Researcher: A cysteine sits on one of the helices of this site, which also takes in a loop carrying a proline. The target is a peroxiredoxin from Saccharibacter, possibly just one domain, and the binder is a nanobody, numbered sequentially along its chain.

Target: MSVLMYDVGITLSDCSWERHHHAFTLACSFLALNRSVLIFAGGRSVLTLSEKMEGLDGALSDDLLKARQIPSLRELRDAIISLGGAFMACETGMKMAGLSSDDLMAGIRVRGMVSFLTEVGSHPIMTL

Starting binder: EVQLVESGGGLVQAGGSLRLSCVASGITSSLWFMAWYRQPPGNERDWVATIFQEAAKYADSVKGRFTVSRDNAKNTLYLQMNSLEPEDTATYYCWDLSNKIWGQGTLVTVSS

Modelled complex:
Amino acid sequence: MSVLMYDVGITLSDCSWERHHHAFTLACSFLALNRSVLIFAGGRSVLTLSEKMEGLDGALSDDLLKARQIPSLRELRDAIISLGGAFMACETGMKMAGLSSDDLMAGIRVRGMVSFLTEVGSHPIMTL
Amino acid sequence: EVQLVESGGGLVQAGGSLRLSCVASGITSSLWFMAWYRQPPGNERDWVATIFQEAAKYADSVKGRFTVSRDNAKNTLYLQMNSLEPEDTATYYCWDLSNKIWGQGTLVTVSS
């Protein structure tokens, strides 16, 4: 039996800003409850892992988020990393989004679904 | 811009308590993602605690003795420090992970 690294896996496959905002909040909540989490960004979800974080559907403006005291998606991403969560970018998703590894934030591994499944093992996986 | 001002530091005897405050001003949000760090004399800054929403994580050296809380109406983050030890002597900083801004720090000295 392989050593399991992450308590929960989360996979996403689109570029919806709101779906990612919810998913990243869920990931932060797992981490705050001392549950490790690995997020696999499939399809155009890889855009959320880019340094620029552009091209997301339905994004609320930074001004609106600040005015209503809502964390930005970038802030949630930074929180996940700070709390010990991890991300994987899907190799096929990178091609779909037209991204190269240089476009990603530092430390993001570009892998396939099998790598994600291996690192979650038999623990729960949620698709959002 | 966002500014963070720490206060509440001072001299306290070992076993005593202090409550530090970090007041945020500017366009900042509700202090939803904040951290406390400390810098002992002659050393680098060490992580003390992080707060996200209603949950907090603590460095092992302070677990059970320190508690982070916040009052969003006052835009203030608190660090309650109990059972202080001389090793807790440091300048304490709040860190806003959202805006990536440090406060100016408040000195805590714990005497034996």

How do they meet?

Modeller: Every structure and binding effect here is computed, not measured. In CDR1, binder S30 lies against target Q69, W32 against P71, and F33 against A79 and S82. In CDR2, binder F52 covers target C28, L76 and A79, A55 meets A32, and T50 and K57 flank L83. In CDR3, binder S98 touches target E75, and K100 forms a salt bridge with D78. All edits are to the binder, and each trial is compared with the parent sequence, the best design so far.

Researcher: My claim is that W32V, T50Y and K57W together make a better binder. Agree or disagree?

Modeller: Disagree; predicted binding is worse. The edits shrink the ring against target P71, crowd two aromatics beside L83, and remove the lysine that hydrogen-bonds to the L83 backbone. No reliable pose emerges, so the blame cannot be divided.

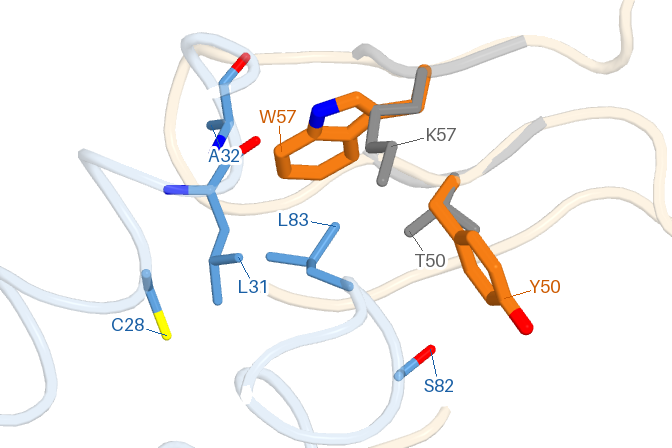
K57W and T50Y laid onto the parent pose near target A32, S82 and L83, with old side chains gray, new ones orange and target residues blue. Only one of the repeated predictions is pictured each time, with dashes for its possible hydrogen bonds; only those that persist from model to model count as bonds in the text.

Researcher: Do S30T, F52W and S98D reduce the binder's hold?

Modeller: Yes, the predicted hold is reduced, and the new contacts are uncertain. Tryptophan may be too large for the patch around target C28, L76 and A79, while aspartate could repel target E75. Threonine also adds a branch at the position facing target Q69.

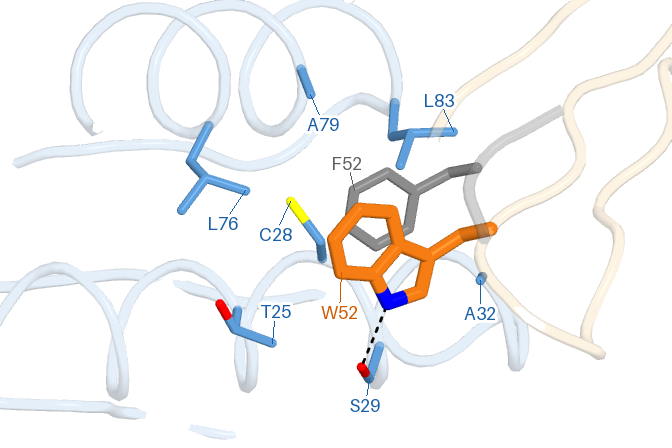
F52W near target C28, L76, A79 and L83.

Researcher: Is K57S with S98A an upgrade or a downgrade?

Modeller: Neither; it is predicted to be a sideways move. Binder S57 gives up target L83 and only grazes A32 and N34, while A98 still rests on E75. Binder F33 gains target C28, and F52 gains T25 and S29, which may offset the loss. The parent sequence stays.

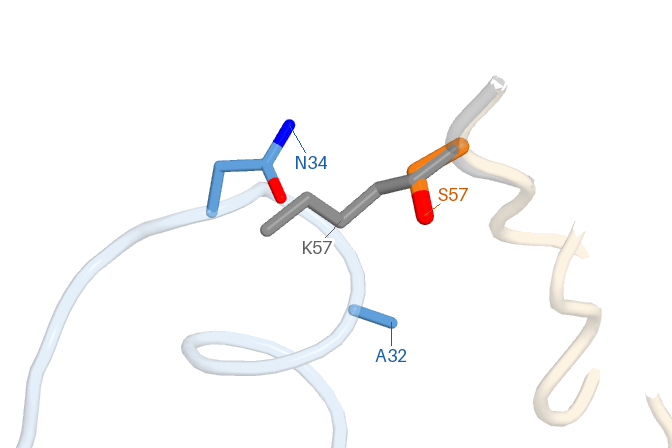
K57S near target A32 and N34, with the old binder laid onto the new pose.

Researcher: Do S30D, F52Y and S98D improve or worsen binding?

Modeller: They worsen it in the prediction, leaving no trustworthy pose. Aspartates replace the serines facing target Q69 and E75, and tyrosine brings a hydroxyl to a mostly nonpolar patch. Both trials containing S98D fare worse, which fits charge repulsion, but both also alter binder S30 and F52.

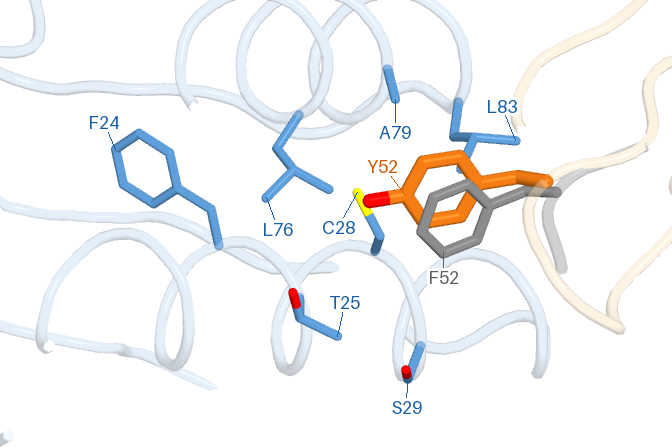
F52Y laid onto the parent pose near target C28, L76, A79 and L83.

Researcher: Do Q53R and K57R leave binding intact?

Modeller: Yes, and they are predicted to improve it. The pose shifts. Binder Q53 only brushed target T25 and S29, whereas R53 lies against P71. Binder R57 hydrogen-bonds to the backbone of target S82 instead of L83, and covers L83 and G84. Arginine's long reach and hydrogen-bond donors plausibly suit this helix end, where backbone carbonyls tend to be free.

Binder W32 also gains target Q69 and I70, and F52 gains P71, although the K100 salt bridge disappears. Both edits enter the parent sequence and share the credit.

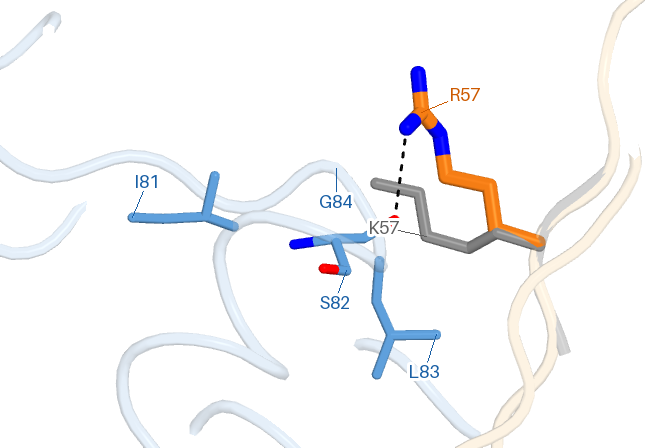
K57R near target S82, L83 and G84, with the old binder laid onto the new pose.

Researcher: True or false: adding L31F, E54V and A56L would outperform that parent sequence.

Modeller: True, according to the prediction. The edited residues explain little: binder position 31 has no steady contact before or after, 54 still skims target A32, and 56 still skims L83. Elsewhere, binder T50 gains a hydrogen bond to target S82, and S98 settles against E75, so the effect may be indirect. All three edits carry forward.

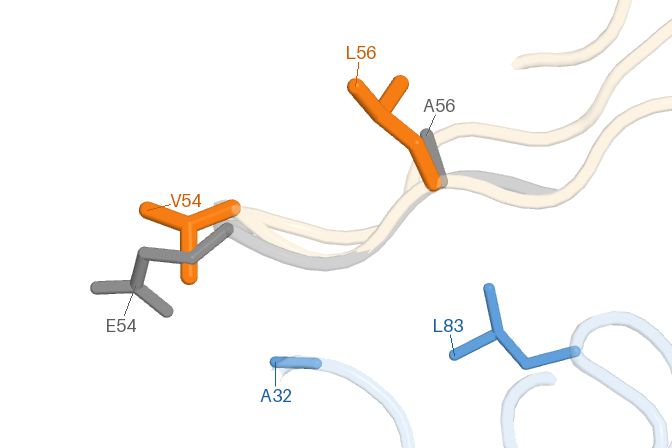
E54V and A56L near target A32 and L83.

Researcher: Suppose I claim that F33V, F52Y and R57N make a better binder. Do you agree?

Modeller: No; predicted binding is far worse, and the pose moves. Binder F33 lay on target D78, A79 and S82, and R57 held the helix end, but neither shorter replacement keeps a steady contact. Binder Y52 leaves target C28, P71, L76 and A79 and merely brushes A32. Binder W32 also loses target E75, and R53 loses P71. With so much disturbed, no single cause stands out.

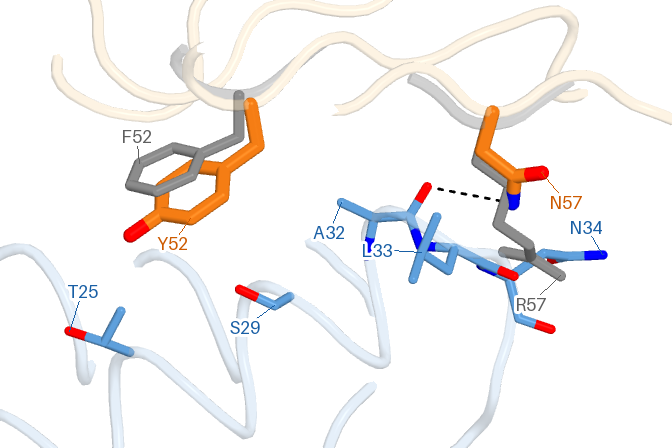
F52Y and R57N near target S29, A32 and N34, with the old binder laid onto the new pose.

Researcher: Does R57I alone loosen the hold?

Modeller: Yes, the computed hold is much weaker, with no dependable pose. Isoleucine is nonpolar like target L83, but it is shorter than arginine and cannot donate a side-chain hydrogen bond to the S82 backbone. This parent sequence appears to rely on the arginine, although the starting design tolerated serine there alongside S98A.

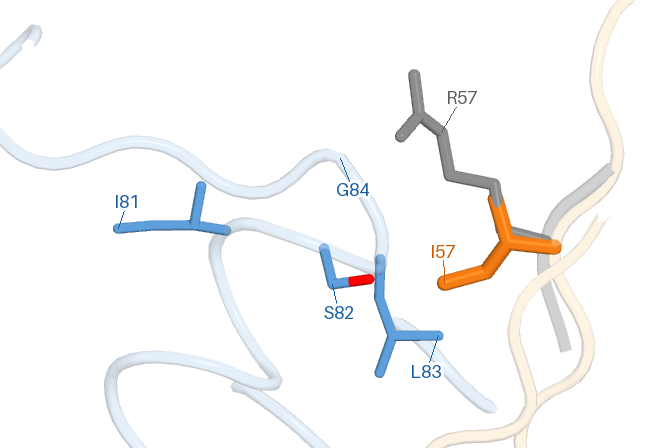
R57I laid onto the parent pose near target S82, L83 and G84.

Researcher: Is L97A an upgrade or a downgrade?

Modeller: A predicted upgrade. Binder L97, in CDR3, only grazed target S82, and alanine makes no steady contact. The gains come in CDR1: the backbone of binder S30 hydrogen-bonds to target Q69, and F31 moves onto Q69 and I70, while W32 releases Q69, I70 and P71. Trimming the leucine may let CDR1 settle differently. L97A joins the parent sequence.

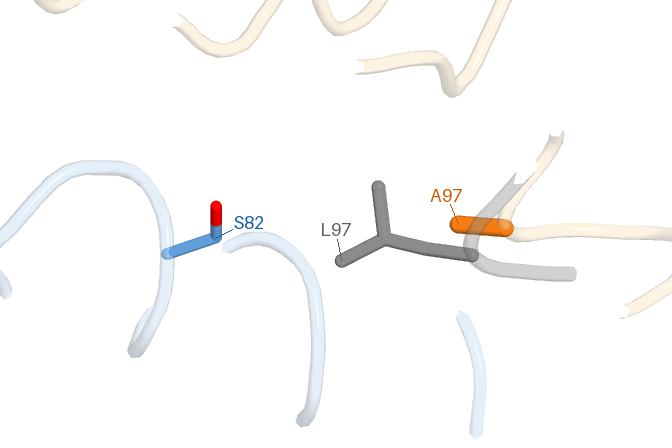
L97A near target S82.

Researcher: Does F33L with R53F improve or worsen binding?

Modeller: It is expected to worsen it greatly. Binder L33 keeps target D78 and A79 but loses E75, and F53 meets P71 as the arginine did. Binder W32 returns to target P71, while the S30 backbone bond and the F31 contacts with Q69 and I70 vanish. Losing that arrangement may be the cost, and either edit could trigger it.

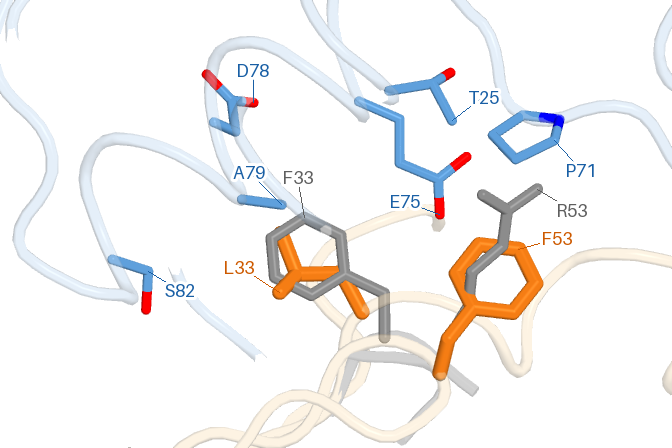
F33L and R53F near target P71, E75, D78 and A79.

Researcher: Does R57T leave binding intact?

Modeller: No, it severely impairs predicted binding, and the binder cannot be placed with confidence. Threonine can donate a hydrogen bond, but is probably too short to reach the target S82 backbone and cover L83 and G84. Polarity alone seems insufficient in this pose.

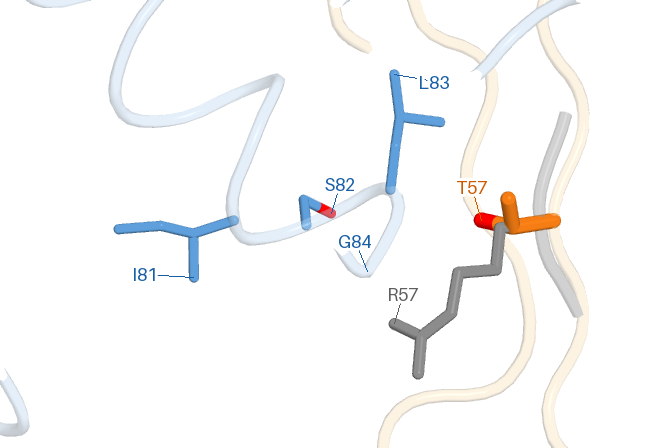
R57T laid onto the parent pose near target S82, L83 and G84.

Researcher: True or false: L56W, R57Q and S98F would outperform the parent sequence.

Modeller: False; the variant is predicted to fall far behind, without a convincing pose. Tryptophan adds bulk where leucine hardly met target L83, glutamine lacks arginine's length and charge, and phenylalanine cannot keep binder S98's hydrogen bond to target E75. Losing R57 might be enough, but it is not isolated here.

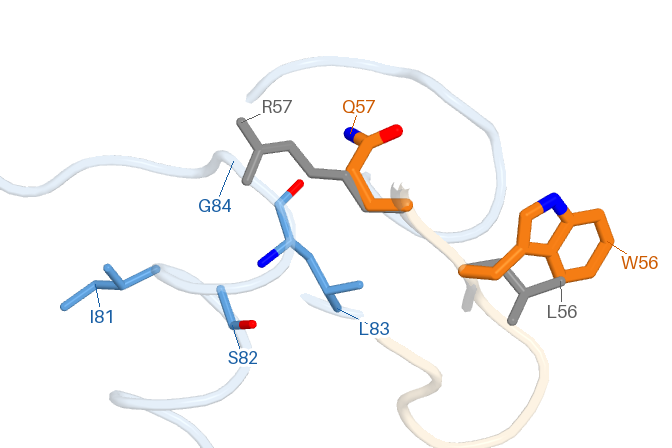
R57Q and L56W near target S82, L83 and G84.

Researcher: I claim that F33I with R53F binds better. Agree or disagree?

Modeller: Disagree; it is modelled as far worse, and its contacts are unresolved. Branched isoleucine may fit poorly where a flat ring spanned target E75, D78 and A79. However, R53F, facing target P71, accompanies both F33I and F33L, so it could account for both results.

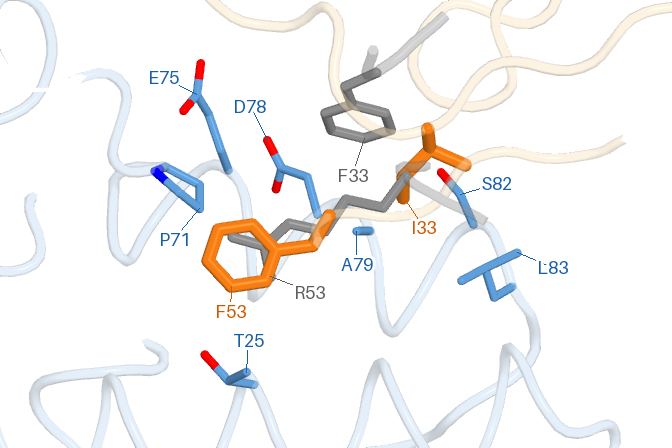
F33I and R53F near target P71, E75, D78 and A79.

Researcher: Does F33Y by itself weaken the hold?

Modeller: Yes, the predicted hold weakens. Tyrosine keeps the contacts with target E75, D78 and A79, and adds hydrogen bonds to the D78 and A79 backbone. Yet the binder's S30 backbone bond to target Q69 is lost, F31 leaves Q69 and I70, and W32 takes up Q69 and P71. The local gain apparently fails to pay for the rearrangement of CDR1.

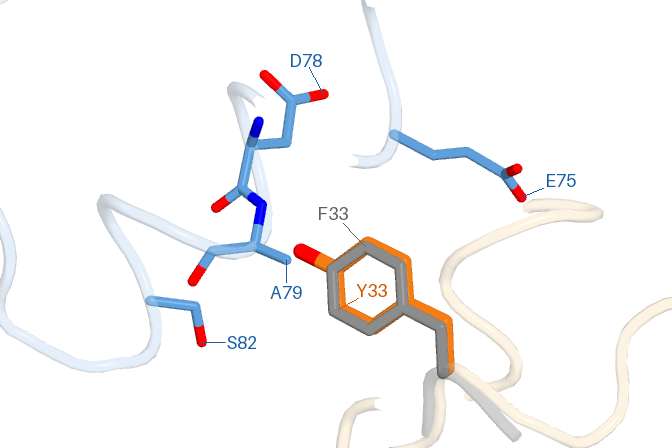
F33Y near target E75, D78, A79 and S82.

Researcher: Is F31Y with F52V an upgrade or a downgrade?

Modeller: A large predicted downgrade. Binder F31 covered target Q69, I70, P71 and E75, whereas Y31 has no lasting contact. Binder V52 keeps target A79 and L83 but loses C28, P71 and L76, as might be expected of a smaller side chain. The binder's S30 backbone bond and R53 contact also go. Binder W32 moves onto target P71, E75 and L76, apparently without compensating.

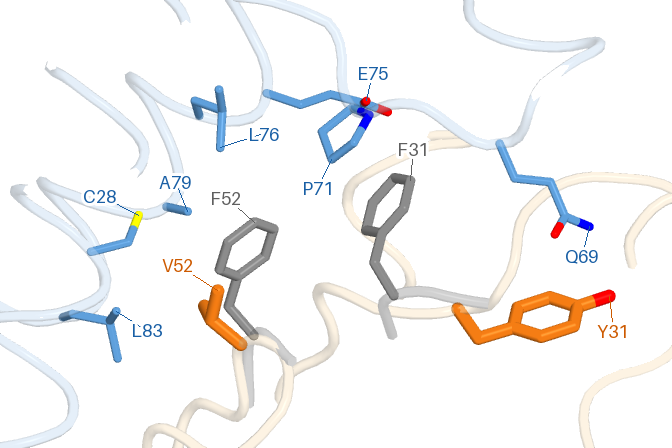
F52V and F31Y near target C28, Q69, P71, L76 and A79.

Researcher: Does T50K with R57G improve or worsen binding?

Modeller: It sharply worsens predicted binding, and the binder adopts a different pose. Binder T50 and R57 both hydrogen-bonded to target S82. Now binder K50 bonds to the backbone of target L31 and rests on A32, while G57 pairs backbone to backbone with A32. These bonds seem a poor substitute for the grip on the helix end.

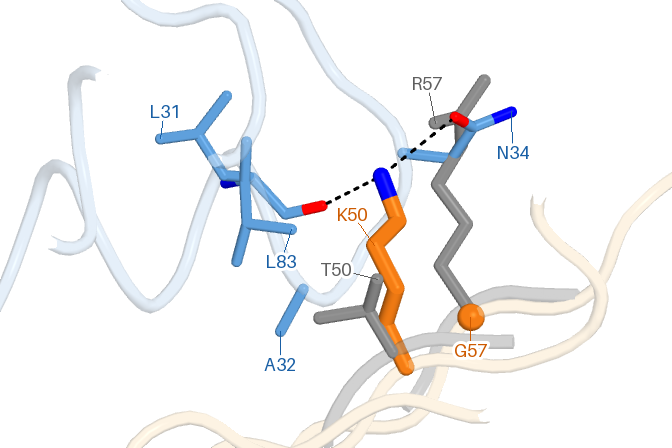
T50K and R57G near target L31, A32 and L83, with the old binder laid onto the new pose.

Researcher: Which design is best overall?

Modeller: The one carrying L31F, Q53R, E54V, A56L, K57R and L97A. It is predicted to bind far better than the start, with a confidently modelled interface.

Final binder: EVQLVESGGGLVQAGGSLRLSCVASGITSSFWFMAWYRQPPGNERDWVATIFRVALRYADSVKGRFTVSRDNAKNTLYLQMNSLEPEDTATYYCWDASNKIWGQGTLVTVSS

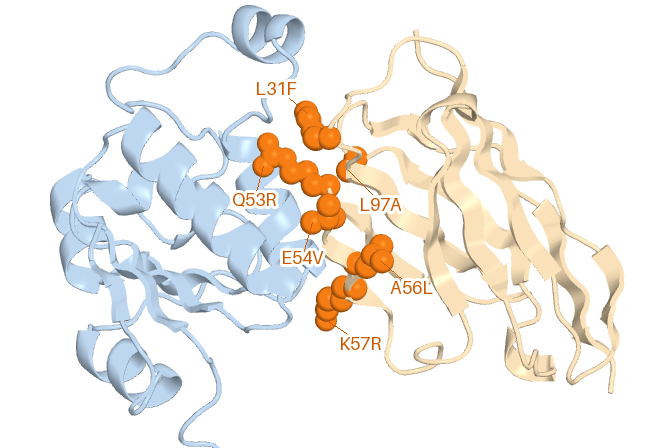
The whole final complex, with the target pale blue, the binder pale orange and side chains that differ from the start as orange spheres.

Researcher: What does this target want from a binder?

Modeller: The predictions favor phenylalanine at binder 52 over target C28, P71, L76, A79 and L83, at 33 along E75, D78 and A79, and at 31 against the Q69 to P71 loop. They favor arginine at binder 57, reaching the target S82 backbone, and at 53 beside P71. Small polar residues supply further hydrogen bonds: binder S30 to target Q69, T50 to S82, and S98 to E75. Alanine sits against target A32 and L83 at binder 55, and is preferred to leucine at 97.

In this pose, the predictions argue most directly against short branched residues at binder 57 and tyrosine at 33. Replacing binder F31, F52 or R53, or putting an acid opposite target E75, also looks unfavorable, though that evidence comes only from combined edits.